A loop proline, set between a histidine and a cysteine, is the landmark of this site on a DUF951 domain-containing protein from a Chloroflexota bacterium. The binder is an antibody Fv with a heavy chain (HC) and a light chain (LC). All structures and effects on binding are computed, not measured.

Target: MAVEFHLGERLTLRKPHPCGGVEWRVERLGADVGIRCLTCGHYLLTPRRKLERAAKSHLPPASVEGAS

Starting design: VH: QVHLVQSGSELKKPGASVKVSCKASGYPFTKYIIKWVRQAPGQGLEWMGWILADSGRPAYAQGFTGRFVFSLDTSVDTAFLEISSLKTEDTGIYYCATQPLPETVDVDDDETEREVWGRGTLVTVSS VL: QSVLTQPPSASGTPGQSVNISCSGSSSNIGLRFVYWYQQLPGTAPKLLIYRDDFRASGVPDRFSGSKSDTSASLAISGLRSEDEADYYCATSDTSSPVMLFGGGTKLTVL

A model of the two together, with the target as the first chain:
């Protein structure tokens, strides 16, 4: 059973981010999943299965004031 | 191979301005994060902040939000640090450092290993 | 506000082992990745350890990193004269979008 990702969901990845931030937000769902670093705004598209393996933890979507 | 070339030493008087350059090559410029670090004589390293080459969005550490400005000229793949209203305590070596921003979530392809530093630019501020 | 505390100096003789500590808090080392840098005299810093305990490319395996709770440690075994340098820990803090350096440790090899 594949792990489901949801728009707005926050993730922590096993891979470090060069800006020093730790949280990413899911911004696109499809064959590839789009995620954005919540600290610096860097965006990347990754195959769903790669993201499933890389995710360390899932957090609920940020509040409205946390969205950009 | 990524390379950073910083501009040469600067000798300035208090109240002047200086603009240090950091030219990048070897990887598409818009895929870098450019970080700036200060080292005063005989002292430790301080992260000043960073700028994203794709958006030009900067972030500054506490203590560097006033007279310090990061900027870019993407036509020549160059990041800049400008220091205005120079003080003698601004004397030090200013480093730029960079690594590629992540293109994959795979931990075995960790861009941190590709971190590259410039050789530093000595800025001397004296009356 | 946020501070990473390192001993200002450390020393050892060739062949010995040393540990360099880095004390932080739950808002930095406790939640974020720790990095270690070496700065040889007159040169730019060089990354030694990333993601708490992974060695950067070309770094000998006598360098190792570890972390427990809110503290991190750089261990150097089989000391050599070429290890004489300043060593800095670094991490991010939940209060800032910019990383922090520790105060640095000057390692002398006697």
């Amino acid at each position: 059973m594949a792990v489901e990702f949801h728009l707005g969901e926050r993730l922590t990845l096993r891979k470090p981010h060069p800006c020093g931030g730790v949280e990413w937000r899911v911004e696109r769902l499809g064959a590839d999943v789009g995620i954005r670093c919540l600290t610096c705004g860097h965006y990347l598209l990754t195959p769903r299965r790669k993201l499933e393996r890389a995710a360390k933890s899932h957090l609920p979507p940020a509040s409205v004031e946390g969205a950009s | 191979q990524v390379h950073l070339v910083q501009s040469g030493s600067e000798l300035k008087k208090p109240g002047a301005s200086v603009k240090v350059s950091c030219k990048a090559s070897g990887y598409p410029f818009t895929k870098y994060i450019i970080k700036w670090v200060r080292q005063a004589p005989g002292q430790g390293l301080e992260w000043m902040g960073w700028i994203l080459a794709d958006s030009g969005r900067p972030a500054y550490a506490q203590g560097f939000t006033g007279r310090f400005v990061f900027s870019l000229d993407t036509s020549v793949d160059t990041a800049f640090l400008e220091i205005s209203s120079l003080k003698t305590e601004d004397t030090g070596i200013y480093y730029c450092a960079t690594q590629p921003l992540p293109e994959t979530v795979d931990v075995d392809d960790d861009e941190t290993e590709r971190e590259v530093w410039g050789r530093g630019t000595l800025v001397t501020v004296s009356s | 506000q946020s501070v990473l505390t390192q001993p200002p100096s450390a020393s050892g003789t060739p062949g010995q082992s040393v540990n360099i500590s880095c004390s932080g808090s739950s808002s930095n080392i406790g939640l974020r990745f720790v990095y270690w840098y070496q700065q040889l005299p007159g040169t730019a810093p060089k990354l030694l350890i990333y993601r708490d305990d992974f060695r950067a490319s070309g770094v000998p395996d006598r360098f190792s990193g570890s972390k427990s709770d809110t503290s991190a440690s750089l261990a150097i075994s089989g000391l050599r004269s070429e290890d004489e340098a300043d060593y800095y820990c670094a991490t991010s803090d939940t209060s800032s979008p910019v990383m922090l350096f520790g105060g640095g440790t000057k390692l002398t090899v006697l």

Numbering is sequential along each chain. Binder residues carry HC or LC, and unprefixed residues belong to the target. The proline, P18, initially meets HC I33, K35, Q99 and P102. Each mutant is built on and compared with the template, the best design so far, which changes only where stated.

## Mutant 1

HC E103D leaves predicted binding about the same. Either acid at this CDR-H3 position only grazes L44 and L45, so shortening it appears to matter little here. LC F33 gains contact with V22, while LC R32 loses its hydrogen bond to the G20 backbone.

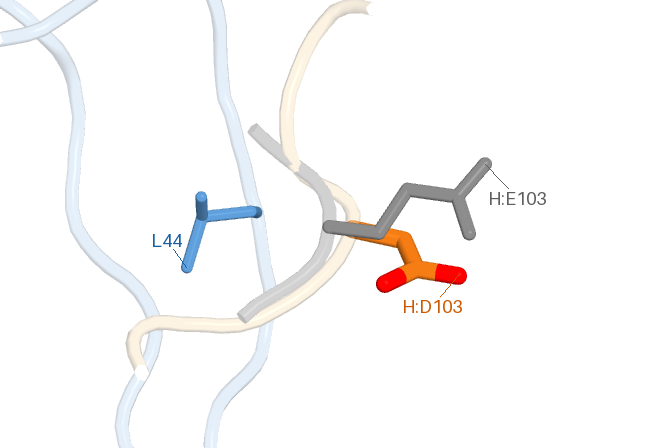
HC E103D beside L44, with the old side chain gray, the new one orange and the target blue. In every panel, a dashed line is a polar contact in that particular model; the description keeps to bonds found in a majority of the models.

## Mutant 2

LC F33I is predicted to bind worse. The CDR-L1 phenylalanine rests against R14 and P16, whereas isoleucine keeps only P16, and the LC R32 bond to G20 disappears. A flat ring probably covers this loop better than a short, branched side chain.

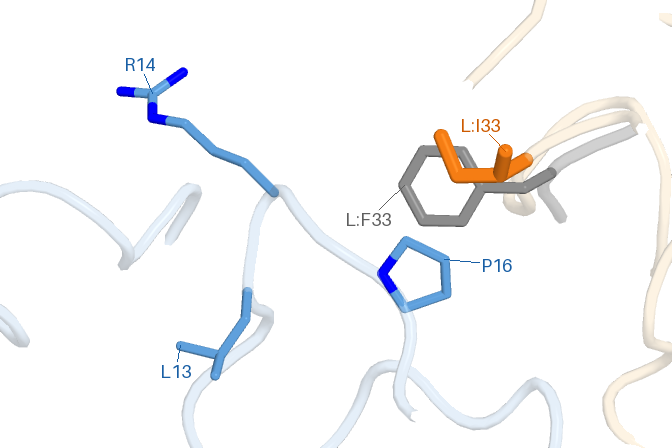
LC F33I with target L13, R14 and P16.

## Mutant 3

HC K35N+T104D with LC F33Y+R51I comes out far behind in the prediction, with no reliable placement on the target. The original HC residues hydrogen-bond to P18 and K15, respectively, and both LC residues touch P16. Disturbing one target loop from several sides may explain the result, but no substitution can be singled out.

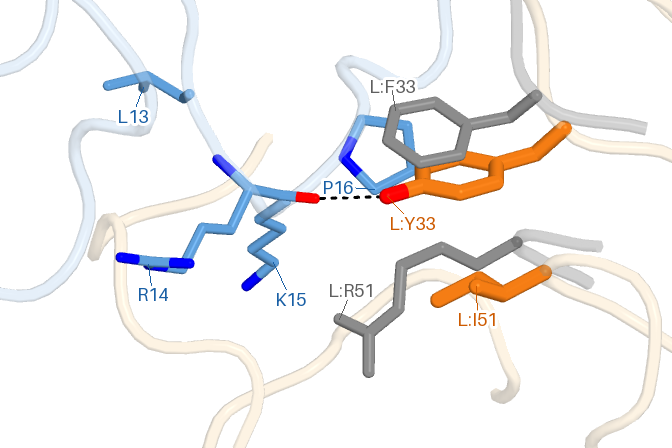
LC F33Y+R51I with target L13, R14, K15 and P16.

## Mutant 4

Predicted binding is far worse with HC K35F. The CDR-H1 lysine donates a hydrogen bond to the P18 backbone, which phenylalanine cannot do. The missing donor is a plausible cause, although the modelled complex is too uncertain to confirm it.

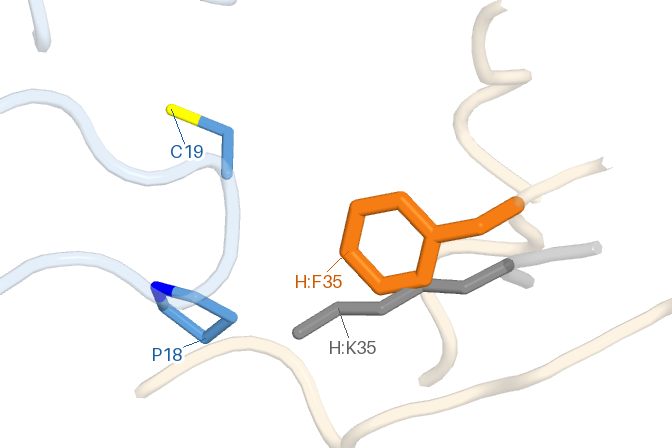
HC K35F with target P18 and C19.

## Mutant 5

HC D109W falls far behind in the prediction. The CDR-H3 aspartate bonds to K15 through its own backbone, and the mutant has no dependable bound arrangement. Tryptophan retains those backbone atoms, so its bulk may instead distort the loop that presents them.

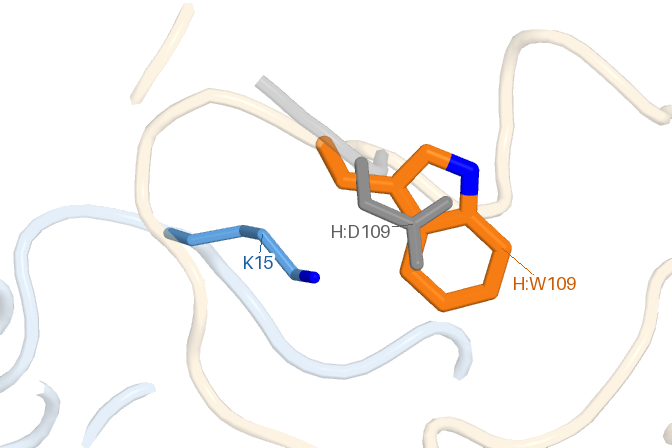
HC D109W with target K15.

## Mutant 6

With HC V107E, the Fv is predicted to bind worse. The CDR-H3 valine lies against R14 and K15, but glutamate only brushes R14 and forms no salt bridge. These basic residues seem to offer this position their aliphatic stems more than their charges.

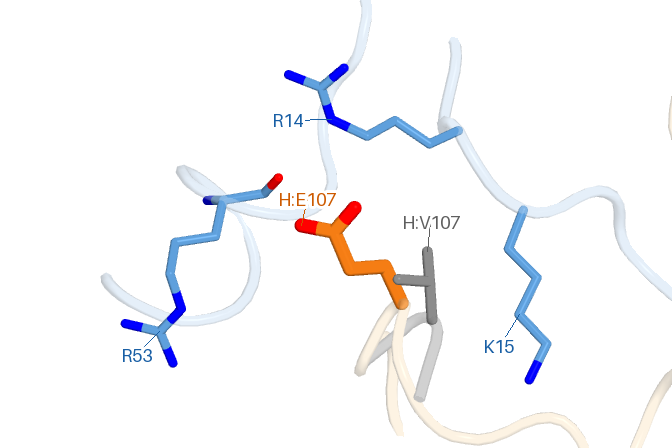
HC V107E with target R14, K15 and R53.

## Mutant 7

LC F33R is predicted to bind far worse, and no trustworthy complex emerges. The ring covering R14 and P16 gives way to a flexible cation, which nearby R14 and K15 may repel.

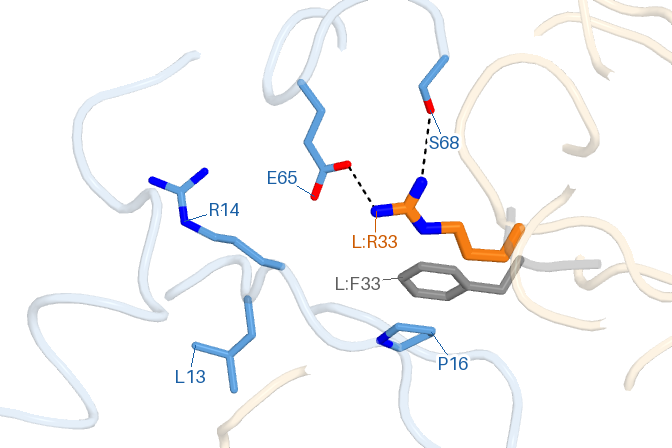
LC F33R with target residues including L13, R14 and P16.

## Mutant 8

HC T104V comes out ahead in the prediction and becomes the template. In CDR-H3, the threonine's backbone bond to K15 is exchanged for valine contacts with T46 and P47. HC V105 gains a backbone bond to T46 while leaving helix residues K50, L51 and A54. HC L101 also reaches P18, and LC F33 reaches K15. Replacing a hydroxyl with a methyl plausibly helps the loop settle along the target strand.

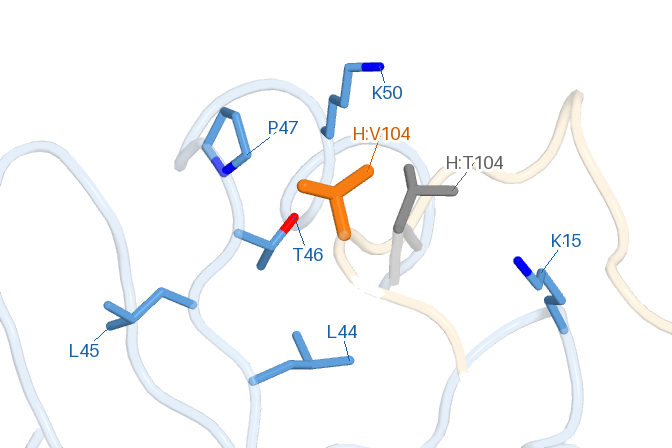
HC T104V with target residues including K15, T46 and P47.

## Mutant 9

HC P102W puts the design far behind in the prediction. The CDR-H3 proline fits against H17, P18 and L44, with its backbone bonded to H42, whereas tryptophan finds no lasting contact. HC V104 shifts from T46 and P47 to K15 and H17, suggesting that in this background the large ring displaces the loop.

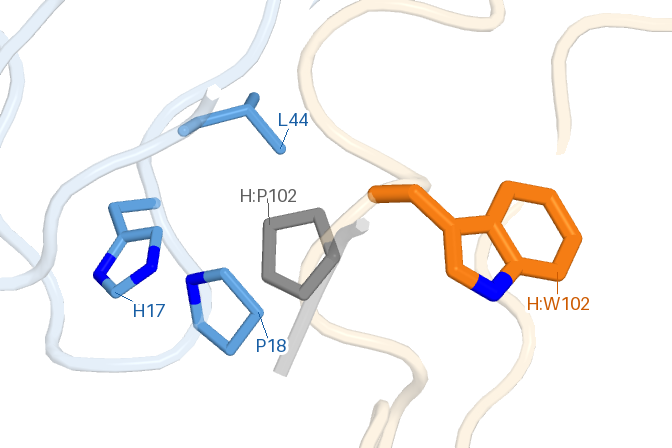
HC P102W with target H17, P18 and L44.

## Mutant 10

HC L101I with LC F33Q+Y35N+S92L is predicted to bind worse. HC I101 keeps H42 but loses P18. LC Q33 bonds to the R14 backbone yet retains only P16 of the ring's broad packing surface. LC N35 loses a faint touch on P16, and LC L92, lacking a hydroxyl, gives up the bond to the G20 backbone. These losses may add up, but their shares are unresolved.

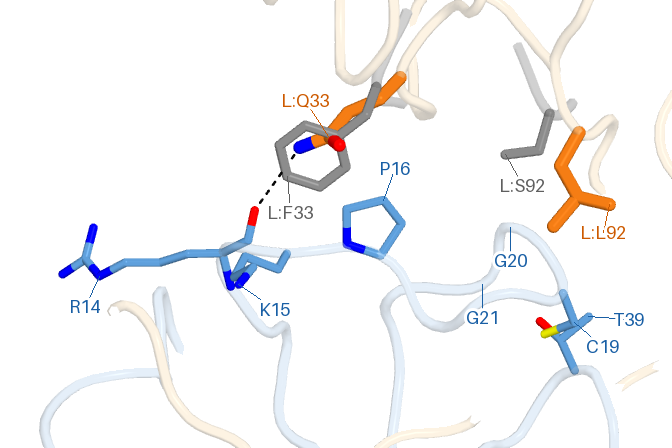
LC F33Q+S92L with target residues including R14, P16 and G20.

## Mutant 11

For HC P102A, predicted binding is far worse, and the Fv cannot be placed with confidence. Alanine offers less surface to H17, P18 and L44 and frees a backbone that proline restrains. Either change could unsettle the bond to H42.

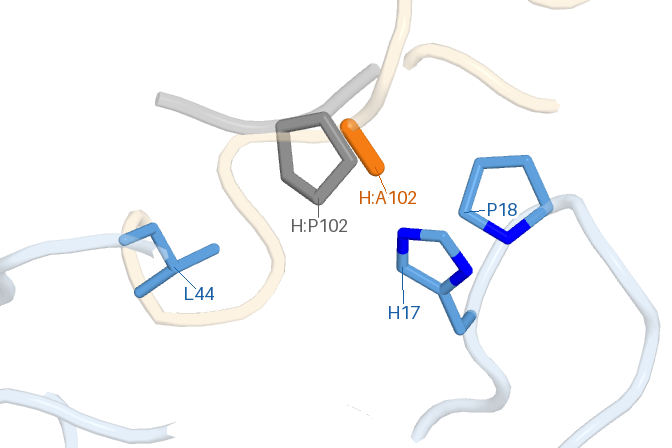
HC P102A laid onto the template's pose, with target H17, P18 and L44.

## Mutant 12

HC V104S+E111D with LC R32L+F33Y trails far behind in the prediction. In the template, HC V104 contacts T46 and P47, HC E111 forms a salt bridge with K15, and the LC pair covers R14 through P16 and V22. The mutant yields no credible complex, so the loss cannot be traced to one substitution.

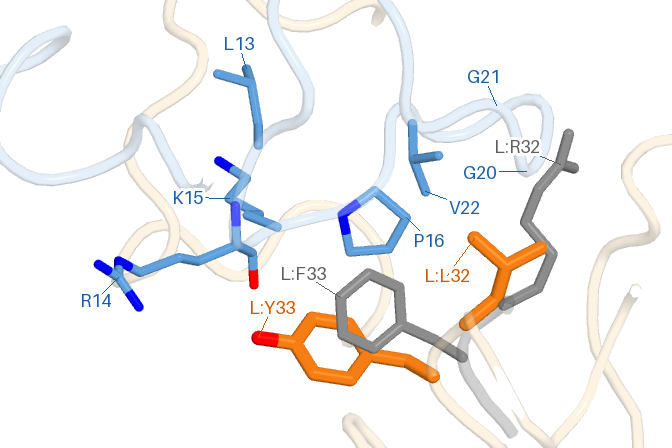
LC R32L+F33Y laid onto the template's pose, with target residues including R14, P16 and V22.

## Mutant 13

HC Y32L is predicted to bind better and is carried forward. Neither tyrosine nor leucine at this CDR-H1 position touches the target consistently, so the contacts do not explain the gain.

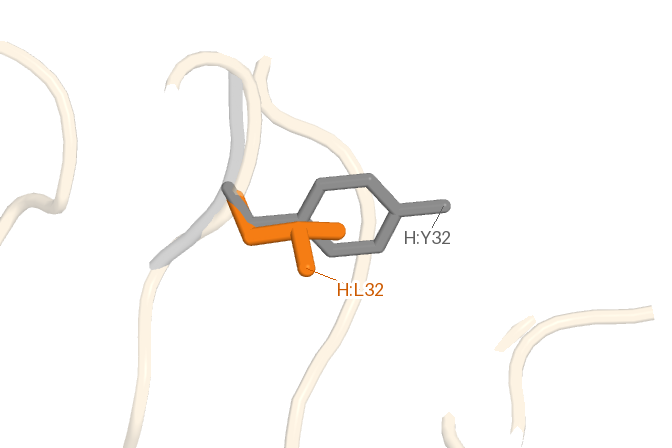
HC Y32L, with no target residue near enough to draw.

## Mutant 14

HC P100K+P102W with LC F33Y+V98R moves ahead in the prediction, and all four substitutions enter the template. HC W102 retains proline's contacts with H17, P18 and L44, adds L13, K15, P16 and W24, and bonds to H42 through its backbone. LC Y33 keeps P16 and trades the other phenylalanine contacts for a bond to the R14 backbone. HC K100, like the proline before it, only skims P18, and LC position 98 remains without lasting contact.

Elsewhere, HC W50 gains a bond to the C19 backbone, HC V104 leaves T46 and P47, and LC R51 approaches the like charge of K15. The indole's wide coverage is an appealing explanation, but HC P102W alone falls far behind in mutant 9. Its fit presumably depends on the accompanying substitutions or on HC Y32L.

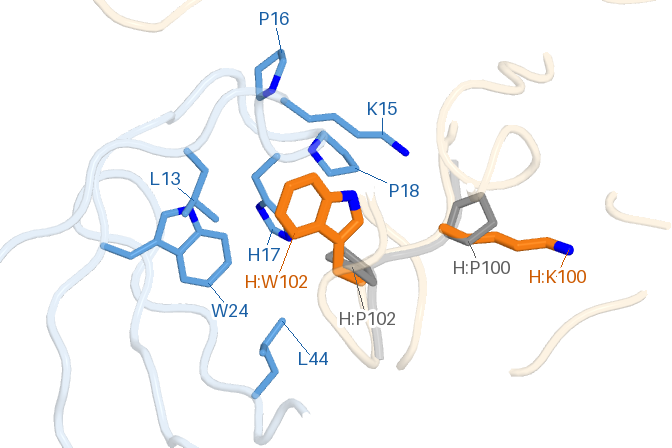
HC P100K+P102W with target L13, K15, P16, H17, P18, W24 and L44.

## Mutant 15

HC E103D, on the present template, is predicted to bind far worse. Aspartate swaps glancing contacts with L44 and L45 for a salt bridge with K50, and HC V105 gains K50 and A54. However, HC W102 loses L13, K15 and P16. A shift toward the helix may unseat the tryptophan, which would explain why the same substitution is neutral beside proline in mutant 1.

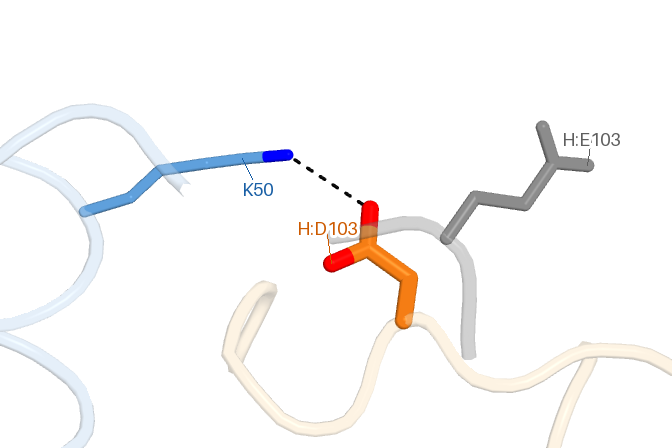
HC E103D with target K50, the old binder laid onto the new pose.

## Mutant 16

HC K35W+R57K+V105I+D109N comes out behind in the prediction. HC W35 preserves the bond to the P18 backbone, consistent with a need for a donor there, and HC N109 keeps its backbone bond to K15. HC I105 stays on L44 and T46 but exchanges L13 for target I35. In CDR-H2, HC K57 loses arginine's packing and hydrogen bond at C40. That is the clearest loss, though it is not tested alone.

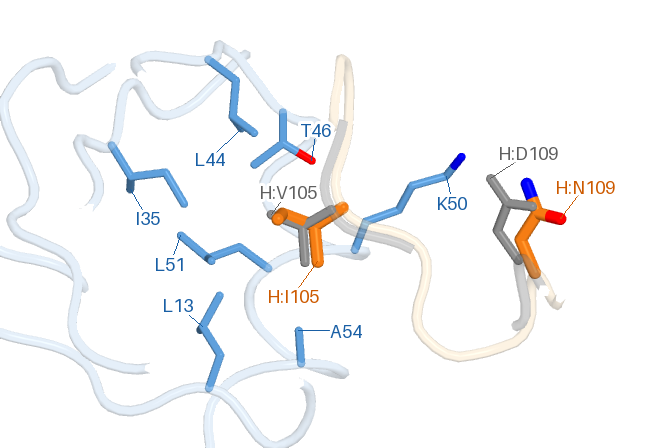
HC V105I+D109N with target residues including L13, I35, L44 and T46.

## Mutant 17

LC R32V draws roughly level in the prediction and is not retained. Valine sits against P16 and V22, where arginine hardly reaches V22. LC Y33 shifts from P16 toward R14 and K15, and HC W102 loses L13, so gains and losses may cancel.

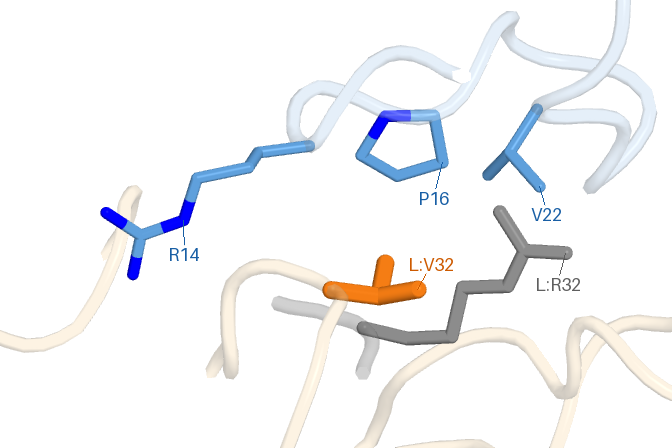
LC R32V with target R14, P16 and V22, the old binder laid onto the new pose.

## Mutant 18

HC R57E+Q99L+D106S+D109G is predicted to bind worse. HC L99 still contacts P18, but HC E57 lets go of C40 and HC G109 of K15. HC S106 hydrogen-bonds to K15 without replacing aspartate's salt bridge to K50, and HC D108 loses its bridge to R53. Weaker charge pairing with the helix may contribute alongside the other losses.

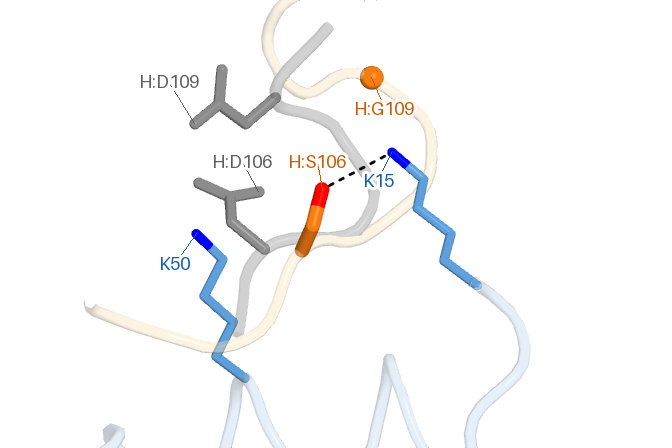
HC D106S+D109G with target K15 and K50.

## Final design

The best design is mutant 14, which carries HC Y32L+P100K+P102W+T104V and LC F33Y+V98R. It is predicted to bind far better than the start, with a confidently modelled interface.

Final sequence: VH: QVHLVQSGSELKKPGASVKVSCKASGYPFTKLIIKWVRQAPGQGLEWMGWILADSGRPAYAQGFTGRFVFSLDTSVDTAFLEISSLKTEDTGIYYCATQKLWEVVDVDDDETEREVWGRGTLVTVSS VL: QSVLTQPPSASGTPGQSVNISCSGSSSNIGLRYVYWYQQLPGTAPKLLIYRDDFRASGVPDRFSGSKSDTSASLAISGLRSEDEADYYCATSDTSSPRMLFGGGTKLTVL

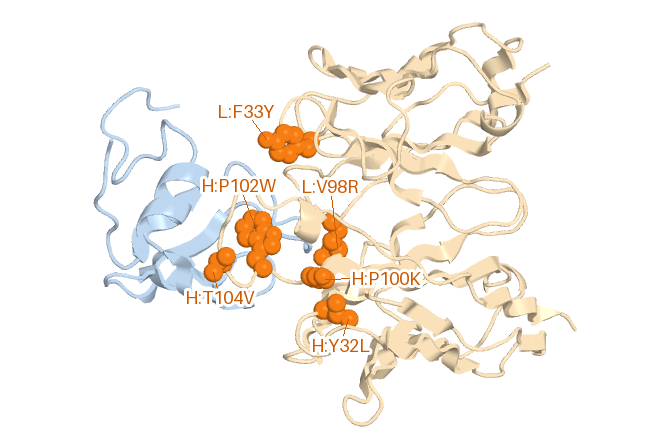
The final complex, with the target pale blue, the binder pale orange and side chains that differ from the start as orange spheres.

The predictions favor a binder that surrounds the loop from R14 to C19 while extending CDR-H3 along L44 and T46. Around P18, C19 and C40, this means a hydrogen-bond donor at HC 35, nonpolar surface from HC I33, W50 and L52, and arginine at HC 57. Tryptophan at HC 102 gives the widest coverage in the final background, whereas proline is preferred in the earlier one. The preferred side chains are also aromatic at LC 33, small and hydrophobic at HC 104, 105 and 107, and, for unclear reasons, leucine at HC 32. Acids at HC 106, 108 and 113 pair with K50, R53 and K15, respectively.

The predictions disfavor phenylalanine at HC 35, alanine at HC 102, glutamate at HC 107, tryptophan at HC 109, and isoleucine or arginine at LC 33. Once HC W102 is seated, they favor keeping glutamate at HC 103, even though aspartate offers a new salt bridge.